A phenylalanine in a surface loop, flanked by a glycine and a tyrosine, was the most distinctive residue of the site considered here. It belonged to the target, bacterial 2-amino-4-hydroxy-6-hydroxymethyldihydropteridine pyrophosphokinase, an enzyme of folate synthesis.

Target sequence: MTKVYAGLGSNLGNKIENIIRAIDRIDAHEEICVKEKSGFYNTTPVGGPSQPDYVNCVIGLETEIEPQTLLKEFKEIEIELGRKPGVRWGPRVVDIDILLYGDRIVNDSNLKIPHERMHERVFVLEPLYEISPDIKHPVSGISISELLEKLK

The binder was a nanobody of 123 residues, numbered sequentially rather than by an antibody scheme.

Starting sequence: QVQLVETGGGLVQPGGSLRLSCTASGFSFNYWRMNWVRQAPGKGLEWLSGISPTLGGTYYVDSVKGRFTISRDNAKNTLYLQMNSLQPDDTAVYFCARALFFSSGDINILEYWGQGTQVTVSS

Computed backbone of the complex, before any changes:
């Protein structure tokens, strides 16, 4: 079993309910066990046209599912949660991103692990620090607390 | 509908201990950060402690750090506050609260509150 951290975000509809439904669907998978959940974090978009706030959450889970397959499972959950009766294509109501997959480094065209932008996103680093304060970025070796300090 | 019910308050001598409980219903308790807040006579509300939804962080205001311990039992939908080394300054009504978002110390985002339980520390 490998420890995986995933980021969830929503800025459409009932944002918190979308995130809860996504986590429930992830944990319902026979090969995935959600172990930790952060609280919900509100993020106000900066610059550009007015947009709804994002709500963000980070979860820790355990799985033997390989990274590319796990990405596919997450993408299928995103699609399913956006689906409405009678409509083949629904809006994307939740984003699910793989942040870390154990100590592995993946550099595929469609998948970067560690997530390539997590080091610059407070809405990822704060909830991650909440549930795993001692974790370090596997490339840089910099702790999450140090990464947060740089963004303040 | 969201309900939070505090119990375990009472009269205790200085140096004594009490354990508060808060039973939650009407929401998915294990998804939410939970908090303890108090209000001393004639004073405003003071955030004391918070706890993450699952395994993880506990947070405390400096004045109670080391004396108070927050915990939760998600199977029983119950939040706890163990209070040791109680002093007269700890006399207050104690509230269990659910925050909409994370923010230690900002009581303005606490959207659901219990009725409170009285703690009196007196010789």
């Amino acid at each position: 079993m490998t420890k995986v951290y995933a980021g969830l975000g929503s800025n459409l509809g009932n944002k918190i309910e979308n995130i809860i439904r996504a986590i429930d669907r992830i944990d319902a998978h026979e090969e995935i066990c959600v172990k930790e959940k952060s609280g919900f974090y509100n993020t106000t978009p900066v610059g550009g046209p007015s947009q709804p706030d994002y709500v963000n959450c980070v979860i820790g889970l355990e799985t033997e599912i390989e990274p590319q397959t796990l990405l596919k499972e997450f993408k299928e959950i995103e699609i399913e949660l956006g689906r409405k009766p009678g409509v083949r294509w629904g809006p994307r109501v939740v984003d699910i991103d793989i942040l870390l997959y154990g100590d592995r480094i993946v550099n595929d065209s469609n998948l970067k692990i560690p997530h390539e932008r997590m080091h610059e996103r407070v809405f990822v680093l704060e909830p991650l620090y909440e549930i795993s304060p001692d974790i370090k970025h596997p490339v840089s070796g910099i702790s999450i607390s140090e990464l947060l300090e740089k963004l303040k | 509908q969201v309900q939070l019910v505090e119990t375990g308050g009472g009269l205790v001598q200085p140096g004594g201990s009490l354990r508060l409980s808060c039973t939650a219903s009407g929401f998915s308790f294990n998804y939410w950060r939970m908090n303890w807040v108090r209000q001393a006579p004639g004073k405003g509300l003071e955030w004391l402690s918070g706890i993450s939804p699952t395994l993880g962080g506990t947070y405390y205001v400096d004045s109670v750090k080391g004396r108070f311990t927050i915990s939760r039992d998600n199977a029983k939908n119950t939040l706890y506050l163990q209070m040791n080394s109680l002093q007269p300054d700890d006399t207050a009504v104690y509230f269990c609260a659910r925050a909409l978002f994370f923010s230690s110390g900002d009581i303005n985002i606490l959207e659901y509150w219990g009725q409170g339980t009285q703690v009196t520390v007196s010789s």

All structures were computed, and each change in binding reflected how a prediction rated the variant's interface, with nothing measured. Every variant was built on and compared with the working design, the best up to that point. At first this was the starting nanobody, which could not be placed reliably on the target.

## Variant 1: T54->G

The CDR2 substitution T54->G ranked worse. Glycine removed a hydroxyl and a methyl group and may have loosened the loop, but neither nanobody had a dependable placement from which to read a cause.

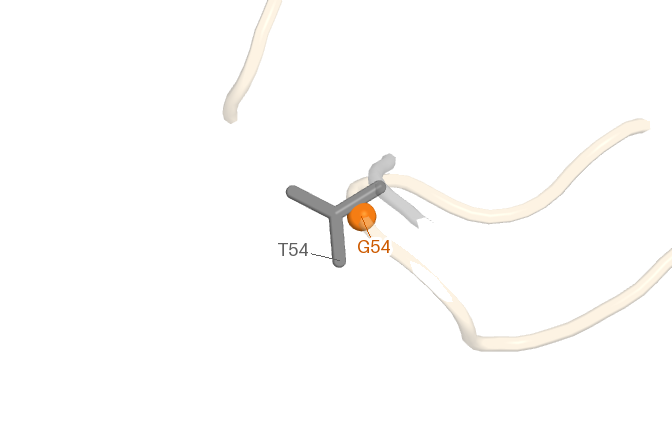
T54->G, with the old binder laid onto the new pose and no target residue near enough to draw; close-ups show old side chains in gray, new ones in orange and target residues in blue. Each close-up shows one of several predicted models, with close polar atoms joined by dashes; the text goes by what most predictions agree on, which may be fewer bonds.

## Variant 2: T54->V

T54->V was expected to reduce affinity. Valine kept threonine's branched shape but, like glycine, lacked its hydroxyl. That group may therefore have mattered, although the binding geometry remained uncertain.

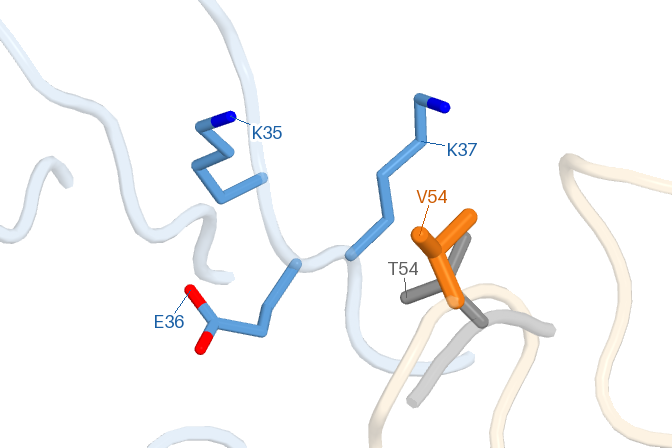
T54->V, shown with target K35, E36 and K37.

## Variant 3: N30->F/F101->W

Together, N30->F/F101->W ranked worse. Both substitutions added aromatic bulk, in CDR1 and CDR3 respectively. No trustworthy contacts were available, and neither change could be blamed alone.

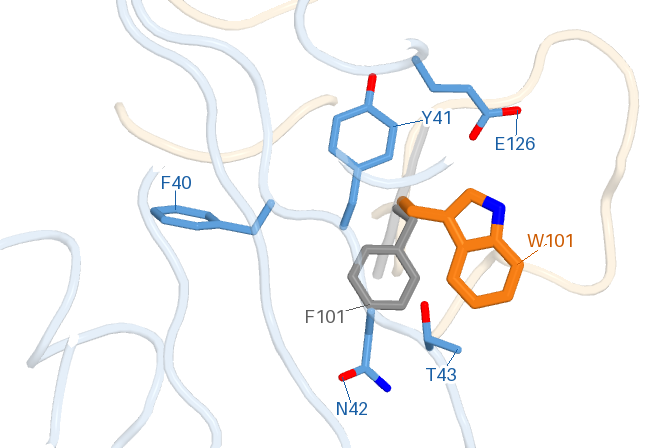
F101->W near target F40, Y41 and N42, with the old binder laid onto the new pose.

## Variant 4: Y31->N/S52->N

Y31->N/S52->N lowered the expected affinity. Asparagine replaced a large ring in CDR1 and a small hydroxyl side chain in CDR2, but the complex was too uncertain to explain the result.

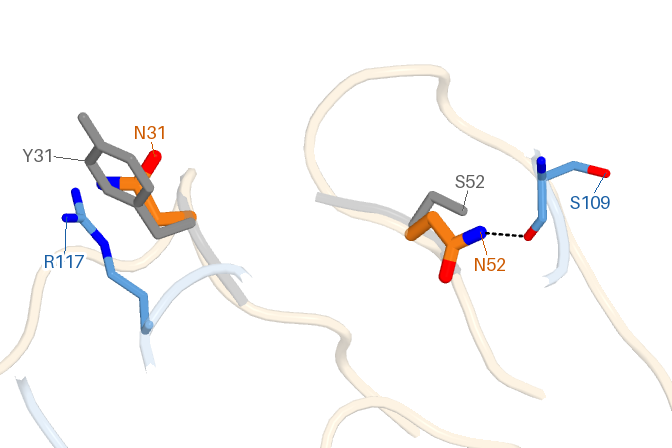
Y31->N/S52->N near target S109 and R117, with the old binder laid onto the new pose.

## Variant 5: W32->Y/P53->A

The variant carrying W32->Y/P53->A ranked worse. It had a smaller aromatic in CDR1 and lacked proline's backbone restraint in CDR2. Its placement was unresolved, and either change could have been responsible.

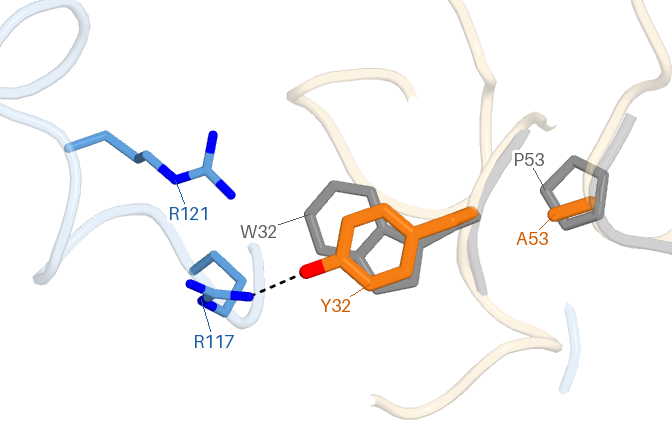
W32->Y/P53->A near target R117 and R121, with the old binder laid onto the new pose.

## Variant 6: W32->Y/T54->A

W32->Y/T54->A was expected to reduce affinity. The result fitted the other losses of the binder's T54 hydroxyl, but the second substitution and the doubtful geometry prevented a firm reading. The starting nanobody remained the working design.

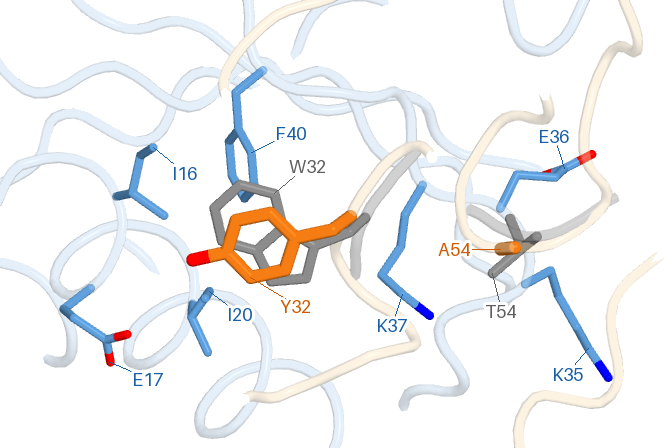
W32->Y/T54->A, shown with target residues including I16, E36, K37 and F40.

## Variant 7: F102->V

F102->V in CDR3 ranked far better and became the working design. The nanobody now had a well-defined placement. Its V102 lay against target G39 and Y41 and formed a backbone-to-backbone hydrogen bond with target F40, the loop phenylalanine.

Such a bond required the two main chains to approach closely. Valine, compact and suited to extended backbones, probably allowed an approach that the larger ring had hindered.

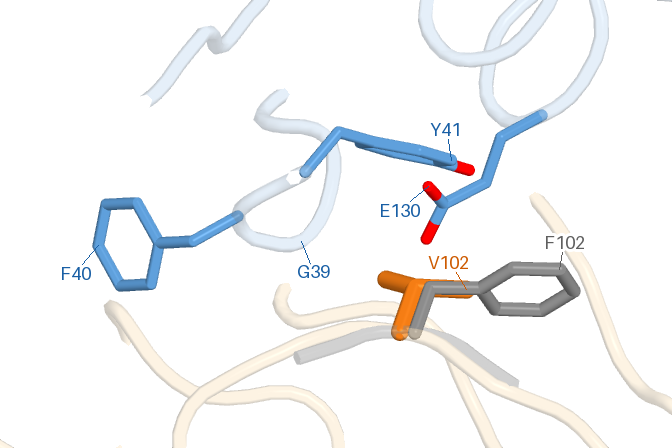
F102->V, shown with target G39, F40, Y41 and E130.

## Variant 8: S52->G/L55->G

S52->G/L55->G was expected to enhance affinity greatly, and both substitutions were carried forward. Binder S52 had rested against target E130 and hydrogen-bonded to it, whereas G52 only grazed it. Neither leucine nor glycine at binder position 55 made a lasting contact.

Elsewhere, binder R33 gained a salt bridge to target E130 and contact with target G39. Removing the serine may have freed the glutamate for a charged partner, while G55 may have eased the turn of CDR2. Their separate contributions were not isolated.

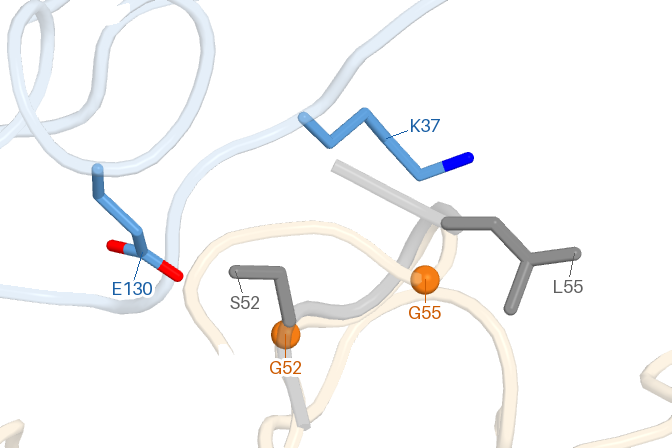
S52->G/L55->G, shown with target K37 and E130.

## Variant 9: Y31->I

With Y31->I, the nanobody ranked far worse. Binder Y31 had nestled against target I20, I23 and K37 while hydrogen-bonding to target D24. Isoleucine kept hydrophobic character but lacked the ring's reach and its hydroxyl, which plausibly explained why the placement became unreliable.

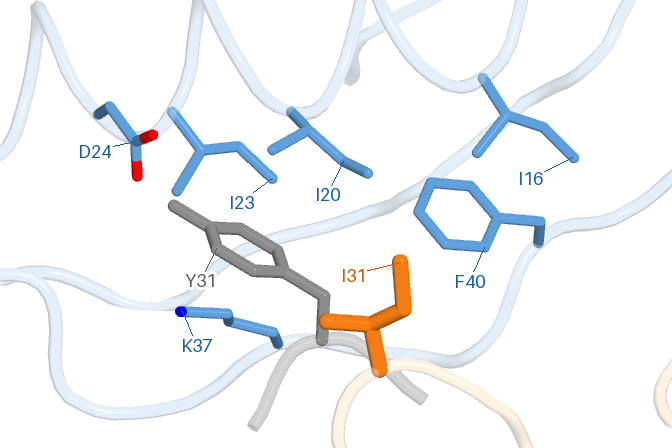
Y31->I, shown with target residues including I20, I23, D24 and K37.

## Variant 10: Y31->K

Y31->K was expected to reduce affinity sharply. Lysine could in principle have paired with target D24, but no convincing complex emerged. A flexible, charged chain was probably a poor substitute for a flat ring beside the target's isoleucines and positive K37.

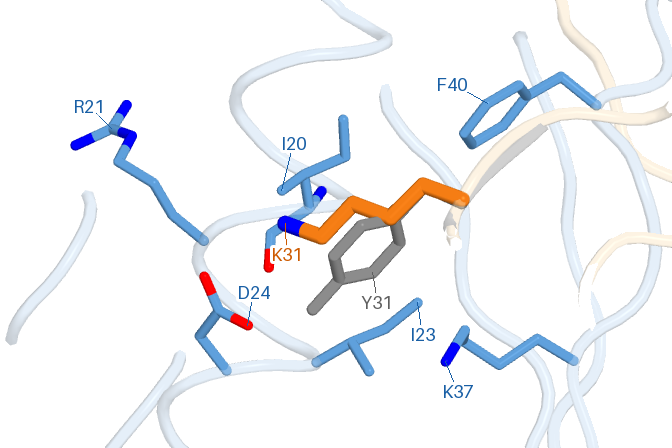
Y31->K laid onto the earlier design's pose, near target I20, I23, D24 and K37.

## Variant 11: N30->R/F101->H

N30->R/F101->H ranked far worse, and its binding geometry was uncertain. Binder N30 had only brushed target K37, whereas binder F101 had pressed against target F40, N42 and V55. The more polar histidine may have suited that largely hydrophobic patch poorly, or the arginine may have been repelled by K37.

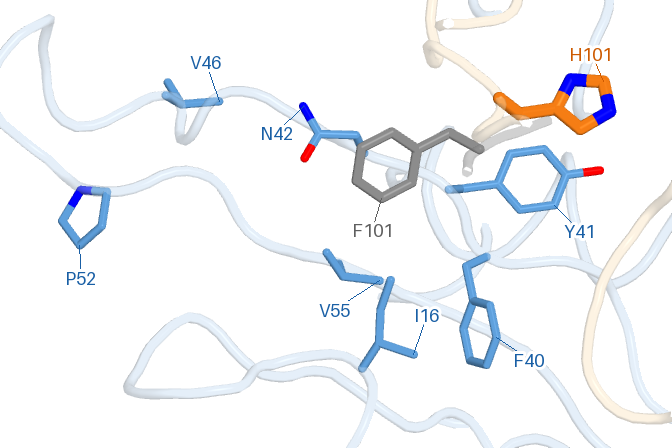
F101->H, shown with target residues including I16, F40, N42 and V55.

## Variant 12: Y31->N

On its own, Y31->N brought a large drop in expected affinity and left no reliable placement. Asparagine could form hydrogen bonds but was probably too short to reach target D24 or cover target I20 and I23. Taken with isoleucine and lysine, it suggested that this position needed a broad nonpolar face and a polar tip together.

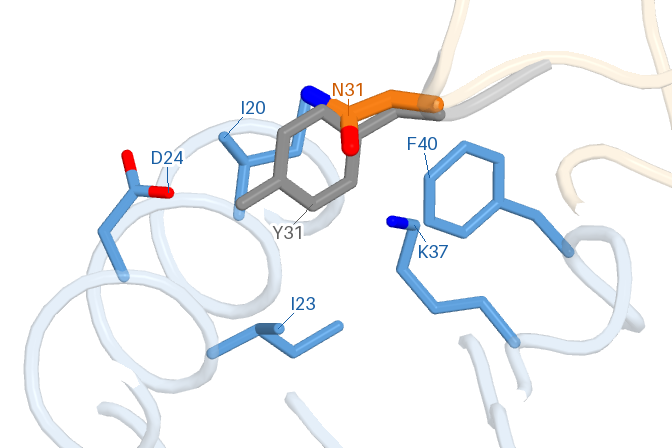
Y31->N laid onto the earlier design's pose, near target I20, I23, D24 and K37.

## Variant 13: G52->D

G52->D ranked far worse. Binder G52 had sat just within reach of target E130, and with aspartate there the complex was no longer well defined. Added bulk and a like charge probably disturbed the spot where binder R33 met that glutamate.

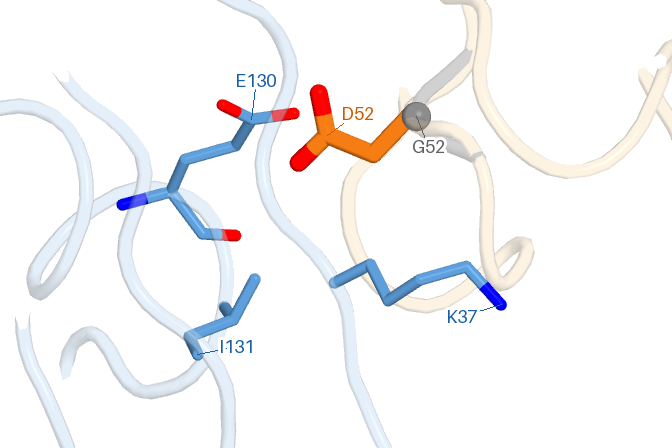
G52->D laid onto the earlier design's pose, near target K37, E130 and I131.

## Variant 14: G57->H

The CDR2 substitution G57->H was expected to reduce affinity greatly. Binder G57 had shared a main-chain hydrogen bond with target E130. Histidine lay against target E130 and I131 and hydrogen-bonded to their backbone, but binder R33 lost both its salt bridge to E130 and its contact with target G39. The new local contacts apparently could not repay that loss.

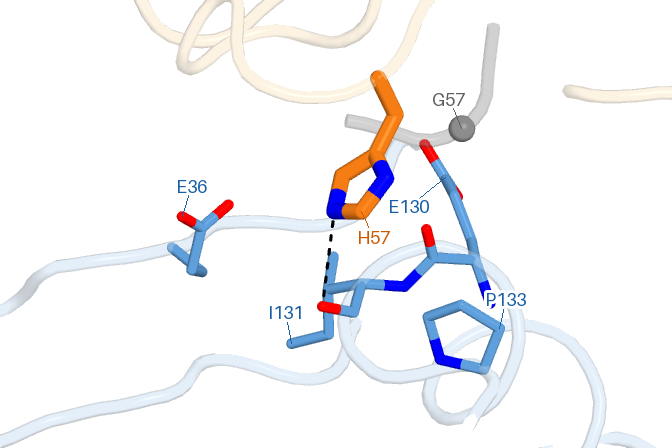
G57->H, shown with target E36, E130, I131 and P133.

## Variant 15: E111->D

E111->D ranked better and joined the working design. It shortened a CDR3 side chain while keeping the charge. Neither residue touched the target consistently, so the contacts did not explain the gain, though an effect on loop shape was possible.

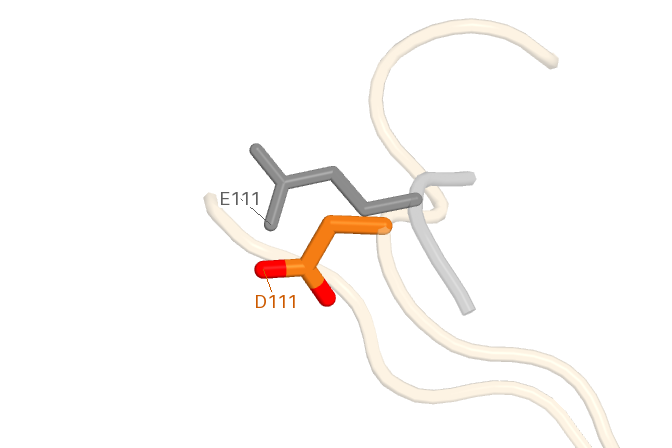
E111->D, with no target residue near enough to draw.

## Variant 16: W32->Y

Alone, W32->Y ranked worse and was not kept. Tyrosine still met target I16 and F40, as tryptophan had. Binder Y31 gained contact with target F40 and binder R33 with target E130, but binder V102 lost touch with target G39. The smaller ring may have shifted the interface at the expense of CDR3.

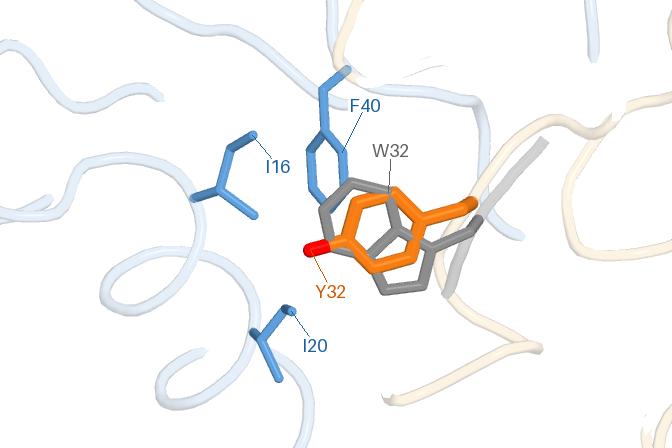
W32->Y, shown with target I16, I20 and F40.

## What the target wanted

The best design overall was variant 15, carrying S52->G/L55->G/F102->V/E111->D. It ranked far better than the start, and its interface was predicted with confidence.

Final sequence: QVQLVETGGGLVQPGGSLRLSCTASGFSFNYWRMNWVRQAPGKGLEWLSGIGPTGGGTYYVDSVKGRFTISRDNAKNTLYLQMNSLQPDDTAVYFCARALFVSSGDINILDYWGQGTQVTVSS

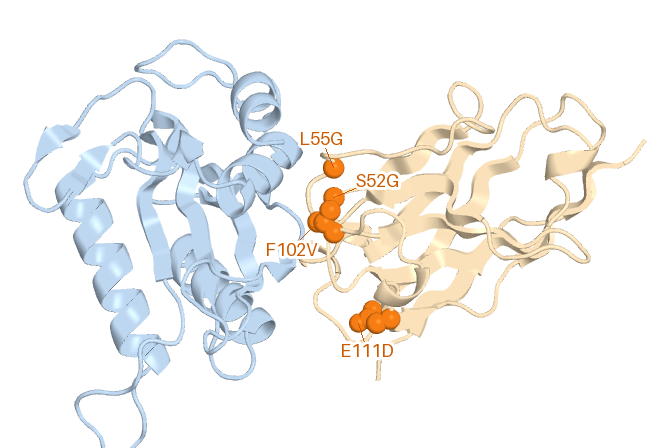
The whole final complex, with the target in pale blue, the binder in pale orange and the side chains that differ from the start as orange spheres.

The predictions favored hydrophobic cover around target F40 and I16. Binder W32 and F101 contacted both, with F101 extending to target N42 and V55, and binder L100 added contact with I16. A compact valine at binder position 102 suited backbone pairing with target F40. At binder position 31, tyrosine was preferred, with its ring against target I20, I23 and K37 and a hydrogen bond to target D24.

Around target E130, the predictions favored a salt bridge from binder R33 and a glycine-rich CDR2, with G52 leaving room and G57 supplying a backbone hydrogen bond. Binder P53 and T54 covered the target stretch from E36 to G39, and the threonine hydrogen-bonded to the backbone of target K37. Away from these contacts, aspartate was preferred to glutamate at binder position 111.

The binder changes to avoid, by these predictions, were a bulky ring at 102 or 57, an acid at 52, a smaller ring at 32, and the loss of Y31 or T54. Replacing F101 or P53 also looked unfavorable, although that evidence came only from paired substitutions.